How do you hold on to a surface where greasy methionines and flat tyrosine rings sit right beside charged side chains and exposed backbone? A binder has to cover the nonpolar patches without leaving the polar groups next door short of partners. That is the problem posed by our site on a bacterial NifU N-terminal domain-containing protein, from the NIF system for iron-sulfur cluster assembly.

Here is the target: MDSKQMDSKQIDAKQMALYDPKLMKSYREAQHRGELENATFVSDVKNPSCGDHVIFAGIVQNGVLMTLKFSGDGSMLSQAFAERLCNHVIGKSVPEIMALGEVEAKNILEIELGPTRLKTVYWVLTVLQKGISNHA

And here is our starting design, an 82-residue minibinder: MERLKRRVLRLLRRVYERLRREYRRVRRRIDNGDDTPENRARLRQLERLIRNIRELRRLIERPGPIDPREGREIIEGFRDLV

Co-folded model of the target and the binder:
């Protein structure tokens, strides 16, 4: 009986959630990866904790984000979230984008992750917000 | 690139087999009378994880080389599970 408890180490669903096909598709099939001509802002920030590097370039017209692209040498998580974030924020006003917080980032992500991985997600959001605030 | 892709696919197969073993273990507990909400919830979670691994494998099996960052991060993320 006790030997079966030694085999009962459970697979952690949050660990596996990082490789959910939804995130992988966002990474592989990203529509907003690349450079942007005539950007009104660029935000180029490295994550000091893990060395992730995400760049946003966008065009703001009349207080509305019209176009957004991301680039850089980010992890799969950072790039997958950057793509999801692009899809969410294009067409929104600058105040709406600046009001996004951790709750909204989790909703955009759609995947439950542990606290360490969520810090990366929140960091990507702040990279965008820093760039947009410098334009506004 | 093809070597990295084969490593990733072998790892995903081992993860799939690990999930299937755990699924059978939980199902056996339920069948033997340990039919609790916790065990049923775990079984549903394992079914979702198994579907996710199948879909992930399908994405990786598409023709062409695997992206190196994708491949390395999958290997790193799953190494401790198998």
């Amino acid at each position: 009986m006790d030997s079966k408890q030694m085999d009962s180490k459970q697979i952690d669903a949050k660990q596996m959630a990082l490789y959910d096909p939804k995130l992988m598709k966002s990474y592989r099939e990203a529509q907003h990866r690349g450079e942007l001509e005539n950007a009104t802002f660029v935000s180029d920030v490295k994550n000091p904790s893990c060395g992730d590097h995400v760049i946003f370039a966008g065009i703001v017209q009349n207080g509305v984000l019209m176009t957004l692209k991301f680039s850089g040498d980010g992890s799969m998580l950072s790039q997958a979230f950057a793509e999801r974030l692009c899809n969410h924020v294009i067409g929104k006003s600058v105040p709406e984008i600046m009001a996004l917080g951790e709750v909204e980032a989790k909703n955009i992500l759609e995947i439950e992750l542990g606290p360490t991985r969520l810090k990366t997600v929140y960091w990507v959001l702040t990279v965008l917000q820093k760039g947009i605030s410098n334009h506004a | 690139m093809e070597r990295l892709k084969r490593r990733v696919l072998r790892l995903l197969r081992r993860v799939y087999e690990r999930l299937r073993r755990e699924y059978r273990r939980v199902r056996r507990r339920i069948d033997n009378g340990d039919d609790t909400p916790e065990n049923r919830a775990r079984l549903r979670q394992l079914e979702r994880l198994i579907r996710n691994i199948r879909e992930l494998r399908r994405l990786i099996e598409r023709p062409g080389p695997i992206d190196p960052r994708e491949g390395r991060e999958i290997i790193e993320g799953f190494r401790d599970l198998v």

Nothing here is measured: the structures and the binding outcomes are all computed predictions.

The binder brings three helices to the site. Helix 1 meets a target loop around Ile11. Helix 2 runs along the target's Ala13, Met16, Pro21 and Met24, while helix 3 reaches its Gln15, Tyr19 and the stretch from Asp73 to Met76. A script chooses the edits, and each candidate is built on, and compared with, the best design so far.

## Candidate 1: G77E

With G77E, the predicted grip on the target loosens. The binder's Gly77, in helix 3, hydrogen-bonds through its backbone to the target's Gln15. With glutamate there, the complex cannot be placed reliably. Glycine allows a very close approach, and a long, charged side chain may simply not fit.

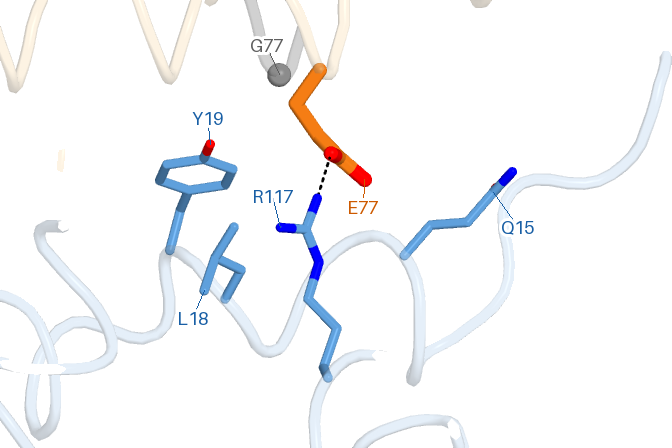
G77E beside the target's Gln15 and Tyr19, with the old side chain gray, the new one orange and target residues blue, as in all the close-ups. Here and below, any dashes link polar atoms that lie close in one sampled model; a bond that most other predictions lack is treated as absent in the text.

## Candidate 2: E22K/R69Q

E22K/R69Q comes out as a likely looser binder. Position 22, in helix 1, only grazes the target before and after. In helix 3, Arg69 forms a salt bridge with the target's Asp73 and rests against its Ser75 and Met76. Glutamine keeps a hydrogen bond to the target's Gly74 backbone and adds one to Tyr27, but gives up the bridge and the packing. That could explain the drop, though we cannot separate the two edits.

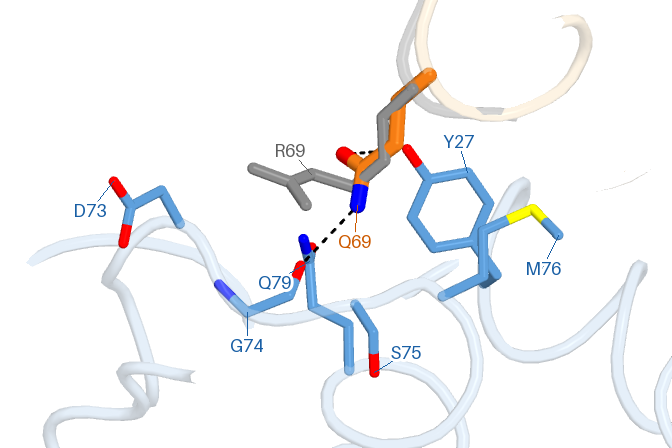
R69Q with the target's Tyr27, Asp73, Gly74, Ser75 and Met76.

## Candidate 3: L56E

L56E is likely to be severely detrimental to binding. The binder's Leu56, in helix 2, lies against the target's Met24, and the variant finds no dependable binding arrangement. Presumably a carboxylate pays heavily for shedding its water against a nonpolar surface.

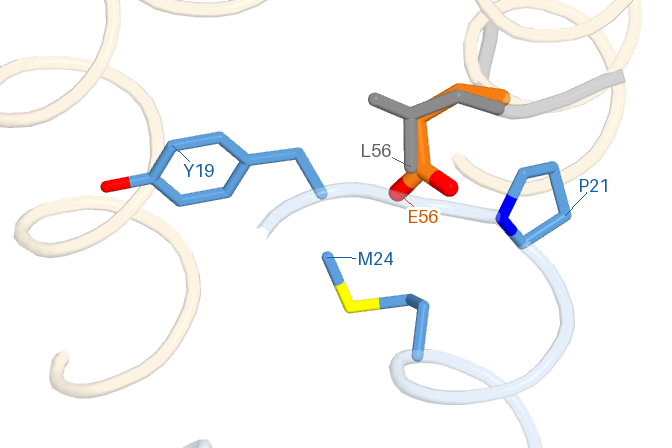
L56E, laid onto the earlier design's pose, with the target's Tyr19, Pro21 and Met24.

## Candidate 4: E22N/G77S

What E22N/G77S does, in the prediction, is reduce binding. The binder's Glu22 is only a glancing contact, whereas Gly77 has that backbone bond to the target's Gln15. The new complex is too uncertain to read. Perhaps even serine crowds position 77, but the asparagine may share the blame.

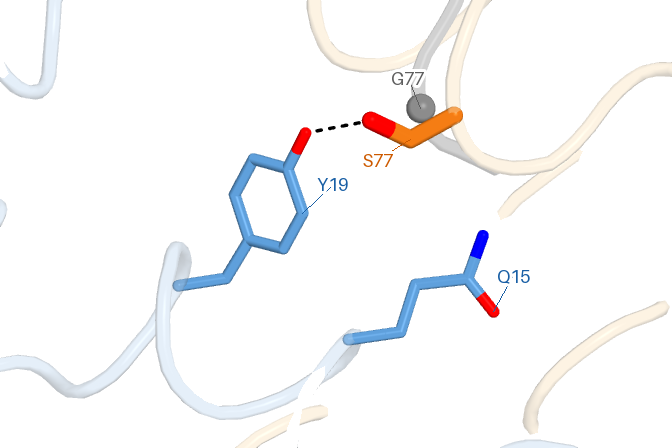
G77S near the target's Gln15 and Tyr19.

## Candidate 5: E55R

The computed affinity of the E55R variant is far lower. Glu55, in binder helix 2, touches the target's Pro21 and pairs with its Lys25. We get no trustworthy geometry for arginine, but reversing the charge plausibly turns attraction to that lysine into repulsion.

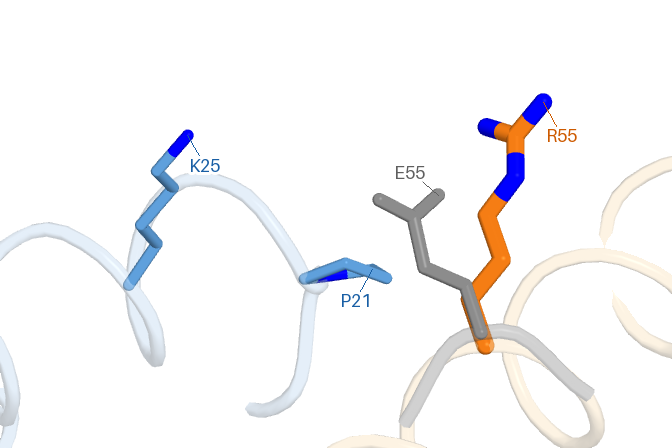
E55R with the target's Pro21 and Lys25.

## Candidate 6: R25H/N52L

Next is R25H/N52L, and predicted affinity worsens. In helix 1, Arg25 hydrogen-bonds to the backbone of the target's Asp7, while histidine makes no lasting contact. In helix 2, Asn52 hydrogen-bonds to the target's Asp20, which leucine can only lean against. The binder's Glu55 also loses its salt bridge. Each edit removes a polar link, so either could be responsible.

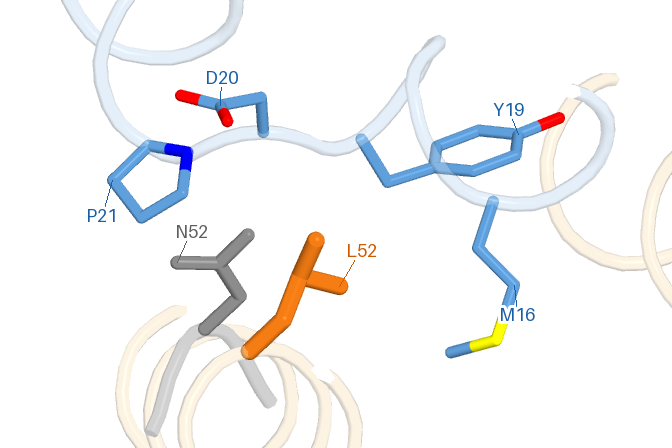
N52L beside the target's Tyr19, Asp20 and Pro21.

## Candidate 7: R69M

With R69M, the modelled hold on the target weakens, and no clear docking emerges. Methionine retains much of the length of the binder's Arg69, but can neither pair with the target's Asp73 nor donate a hydrogen bond to its Gly74 backbone. This time the edit stands alone, suggesting that the charged tip matters.

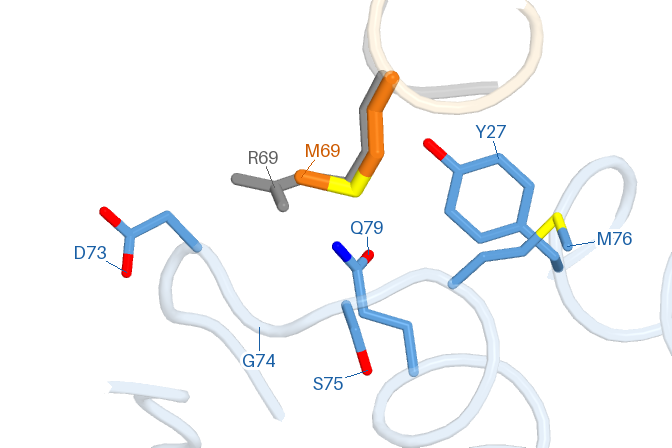
R69M with the target's Asp73, Gly74, Ser75 and Met76.

## Candidate 8: L56Y/E70Y

L56Y/E70Y probably gives a looser binder. Both original residues touch the target's Met24, and Glu70, in helix 3, also contacts its Met76 and forms a salt bridge with Arg28. The variant's placement is unresolved. Two rings may crowd this patch, or the missing negative charge may be the trouble.

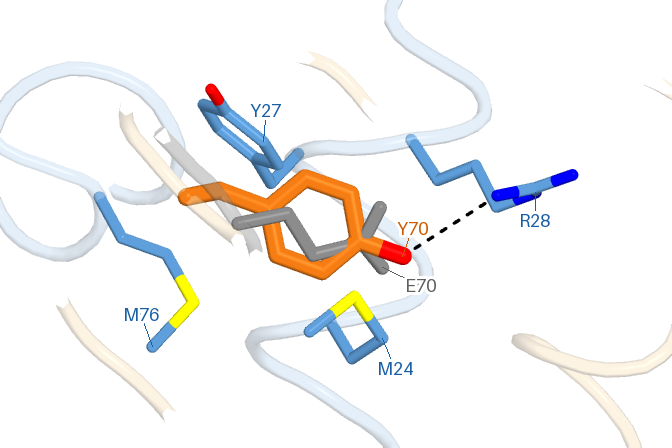
E70Y with the target's Met24, Tyr27, Arg28 and Met76.

## Candidate 9: L49M

L49M is likely to be beneficial for binding. In binder helix 2, leucine and methionine both sit against the target's Ala13 and Met16, so the contacts alone don't explain the gain. A flexible, unbranched chain may settle more comfortably there. This becomes the best design so far, and we carry Met49 forward.

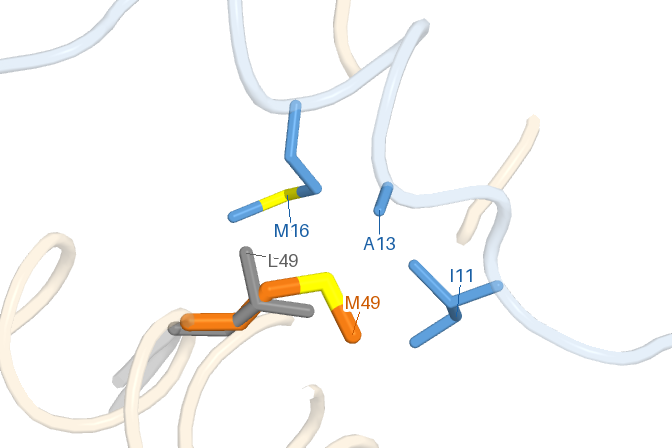
L49M among the target's Ile11, Ala13 and Met16.

## Candidate 10: R29H/E70W

The predicted effect of R29H/E70W is to reduce binding. In helix 1, position 29 goes from no stable contact to brushing the target's Asp2. Trp70 keeps the glutamate's neighbors and adds the target's Tyr27, but forfeits the salt bridge to Arg28. Elsewhere, the binder's Arg69 gains a bridge to the target's Asp52, while its Asn52 loses the bond to Asp20. The added contacts seem not to repay the losses, though neither edit is isolated.

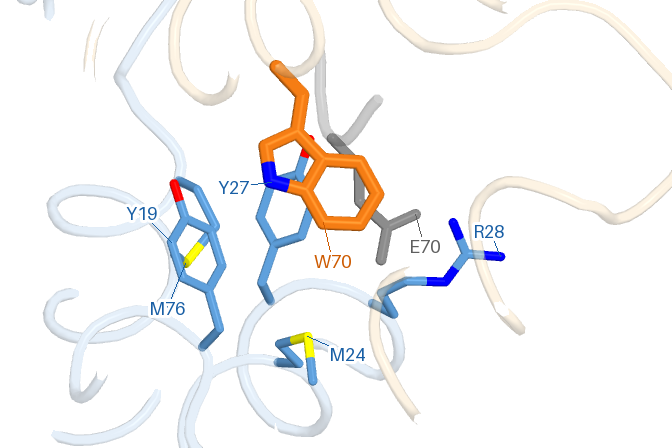
E70W against the target's Met24, Tyr27, Arg28 and Met76.

## Candidate 11: R25E/E73I

For R25E/E73I, affinity appears much lower in the prediction, with no settled complex. In the best design so far, the binder's Arg25 pairs with the target's Asp7, so glutamate would bring like charges together. The binder's Glu73, in helix 3, nestles against the target's Ser75 and Met76 and hydrogen-bonds to the Met76 backbone. Isoleucine's side chain cannot make that bond. Both edits are plausible culprits.

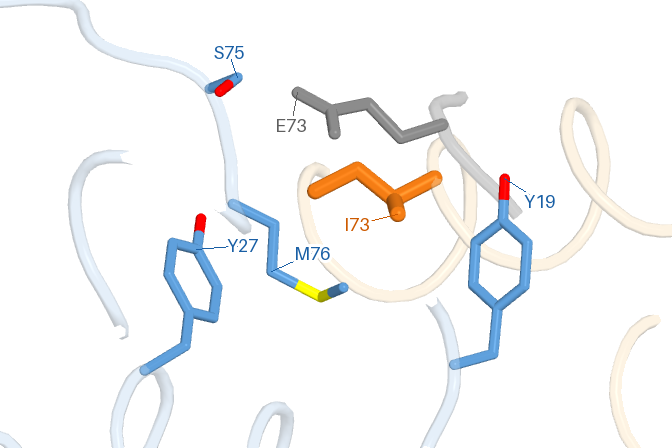
E73I with the target's Tyr19, Ser75 and Met76.

## Candidate 12: D67V/E73N

Now D67V/E73N, where computed affinity worsens sharply. Asp67, in the binder loop before helix 3, hydrogen-bonds to the target's Tyr27, an option valine lacks. Asn73 remains polar, but is shorter than glutamate and uncharged, so it may miss the target's Met76 backbone. Without a credible structure, both explanations remain guesses.

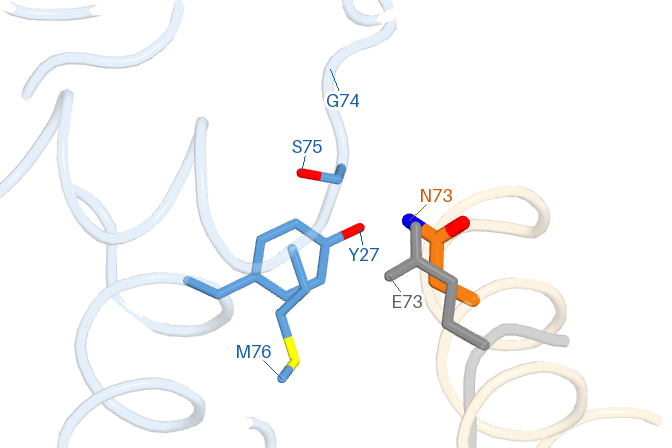
E73N near the target's Gly74, Ser75 and Met76.

## Candidate 13: E73M

With E73M, the predicted grip loosens dramatically, and the binder has no well-defined seat. Here the binder's Glu73 changes alone. Methionine offers comparable length without the carboxylate. Taken with isoleucine and asparagine, this suggests that the target's Met76 backbone wants a strong hydrogen-bond acceptor at just this reach.

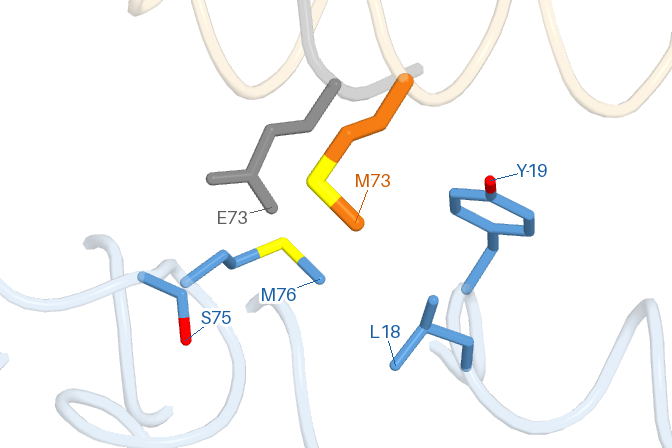
E73M with the target's Tyr19, Ser75 and Met76.

## Candidate 14: F78M

F78M registers as a likely tighter binder. Phe78, in binder helix 3, rests on the target's Met16 and Tyr19, and methionine keeps the same partners. The contacts leave the reason open, though a pliable chain might fit better than a rigid ring. We keep Met78 alongside Met49 in the best design so far.

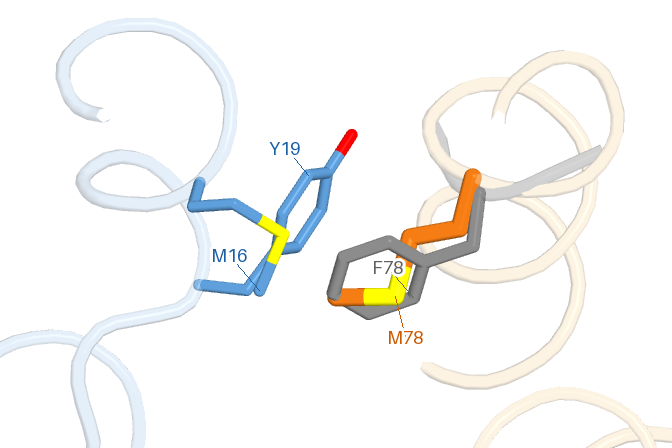
F78M against the target's Met16 and Tyr19.

## Candidate 15: E22Q

E22Q is likely to be neutral for binding. By now, the binder's Glu22 touches the target's Gln10 and hydrogen-bonds to its Ile11 backbone. Glutamine preserves both and adds a bond to the Lys9 backbone. The negative charge therefore looks dispensable, but with no clear gain, Glu22 stays.

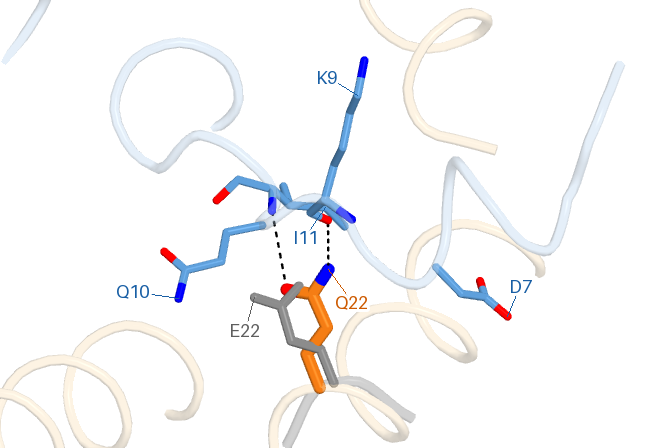
E22Q beside the target's Lys9, Gln10 and Ile11.

## Candidate 16: D80E

What D80E does, basically, is leave predicted binding as it was. Asp80, in binder helix 3, has no persistent target contact, and the longer glutamate reaches a hydrogen bond with the target's Gln15. Such a bond may do little more than replace one to water. We stay with aspartate.

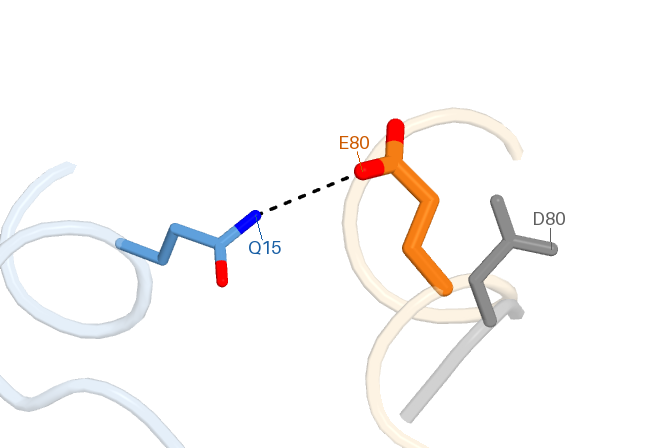
D80E with the target's Gln15.

## Candidate 17: L81H

The L81H variant's modelled affinity is far lower. Leu81, near the end of binder helix 3, only skims the target's Met6, Gln15 and Met16. Histidine lies against the target's Ile11 instead, and elsewhere the binder's Arg62 loses its salt bridge to Glu29. A polar ring may suit this greasy neighborhood poorly, but these changes don't readily account for so large a fall.

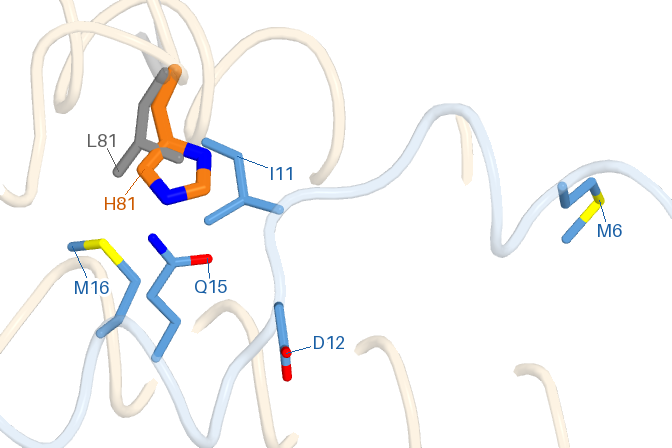
L81H among the target's Met6, Ile11, Gln15 and Met16.

## Candidate 18: L56I/L59M

We come to L56I/L59M, and predicted affinity improves. Both edits are in binder helix 2. Where Leu56 touches the target's Met24, isoleucine also reaches its Tyr19, Asp20 and Pro21. Met59 keeps leucine's contacts with the target's Pro21, Met24 and Lys25 and its backbone bond to Arg28, and now lies along that arginine too.

The binder's Arg18 gains a salt bridge to the target's Asp7, while its Glu55 and Arg62 lose theirs. Broader packing plausibly outweighs those losses, although the credit belongs to the pair. Both edits go forward.

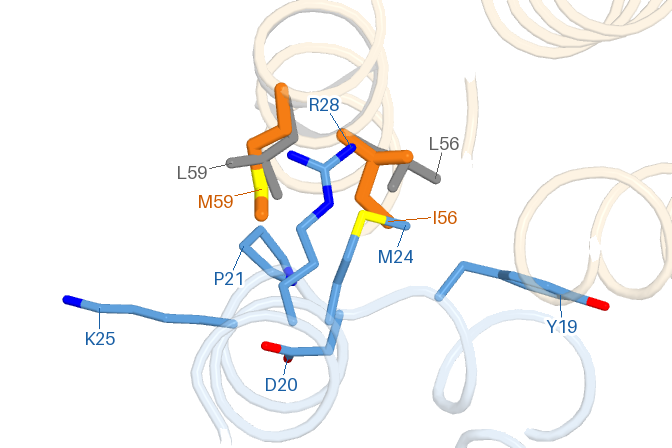
L56I/L59M with the target's Tyr19, Asp20, Pro21, Met24, Lys25 and Arg28.

## Candidate 19: R69K

With R69K, the predicted grip neither tightens nor loosens. Like the binder's Arg69, lysine pairs with the target's Asp73, hydrogen-bonds to its Gly74 backbone and rests against Tyr27, Ser75 and Met76. Set beside glutamine and methionine, this points to positive charge on a long chain as the requirement. Arg69 stays.

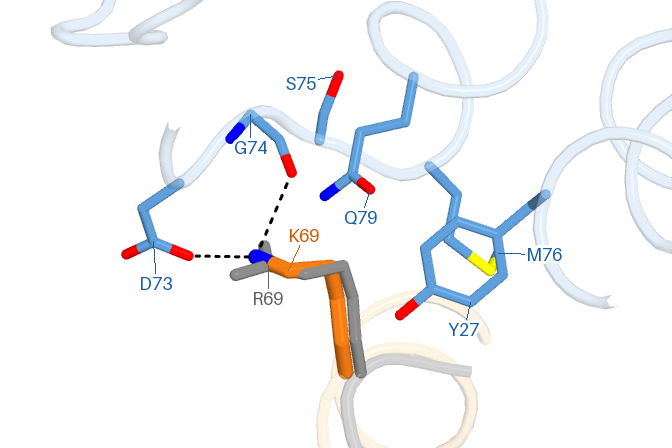
R69K with the target's Tyr27, Asp73, Gly74, Ser75 and Met76.

## What this target wants

Our best design overall is candidate 18, carrying L49M/L56I/L59M/F78M. It is predicted to bind far better than the start, with a confidently modelled interface.

Its sequence is: MERLKRRVLRLLRRVYERLRREYRRVRRRIDNGDDTPENRARLRQLERMIRNIREIRRMIERPGPIDPREGREIIEGMRDLV

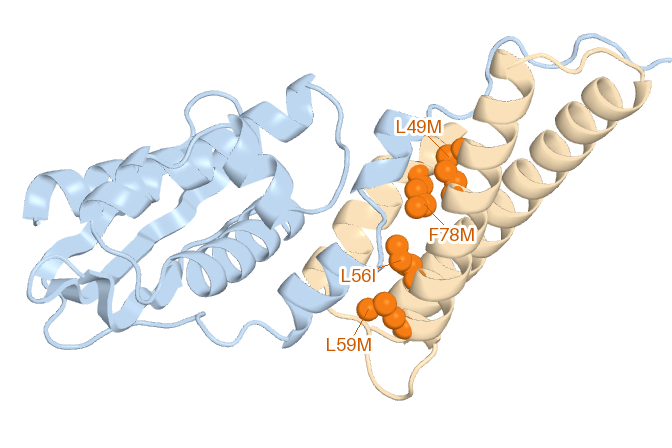
The whole final complex, with the target pale blue, the binder pale orange and the side chains that differ from the start as orange spheres.

So what do the predictions favor? First, medium-sized nonpolar side chains over the target's helical surface. That means methionine at binder position 49 against Ala13 and Met16, methionine at 78 against Tyr19, and the Ile56 and Met59 pair over Pro21 and Met24. Every gain comes from exchanging one nonpolar side chain for another.

Second, they favor keeping the polar anchors. The binder's Glu73 meets the target's Met76 backbone, and arginine or lysine at 69 meets the target's Asp73. The binder's Glu70, Asn52 and Asp67 also look worth keeping, opposite the target's Arg28, Asp20 and Tyr27, though they are only changed in pairs. The binder's Arg18, Arg42 and Glu22 hold the backbone of the target loop around Ile11, with glutamine an acceptable substitute at 22.

Finally, they favor leaving glycine at binder position 77 and avoiding glutamate at 56, arginine at 55 and histidine at 81. Aromatic rings at 56 and 70 appear only in candidates predicted to bind less well, and extra hydrogen bonds from 22 or 80 bring no clear benefit.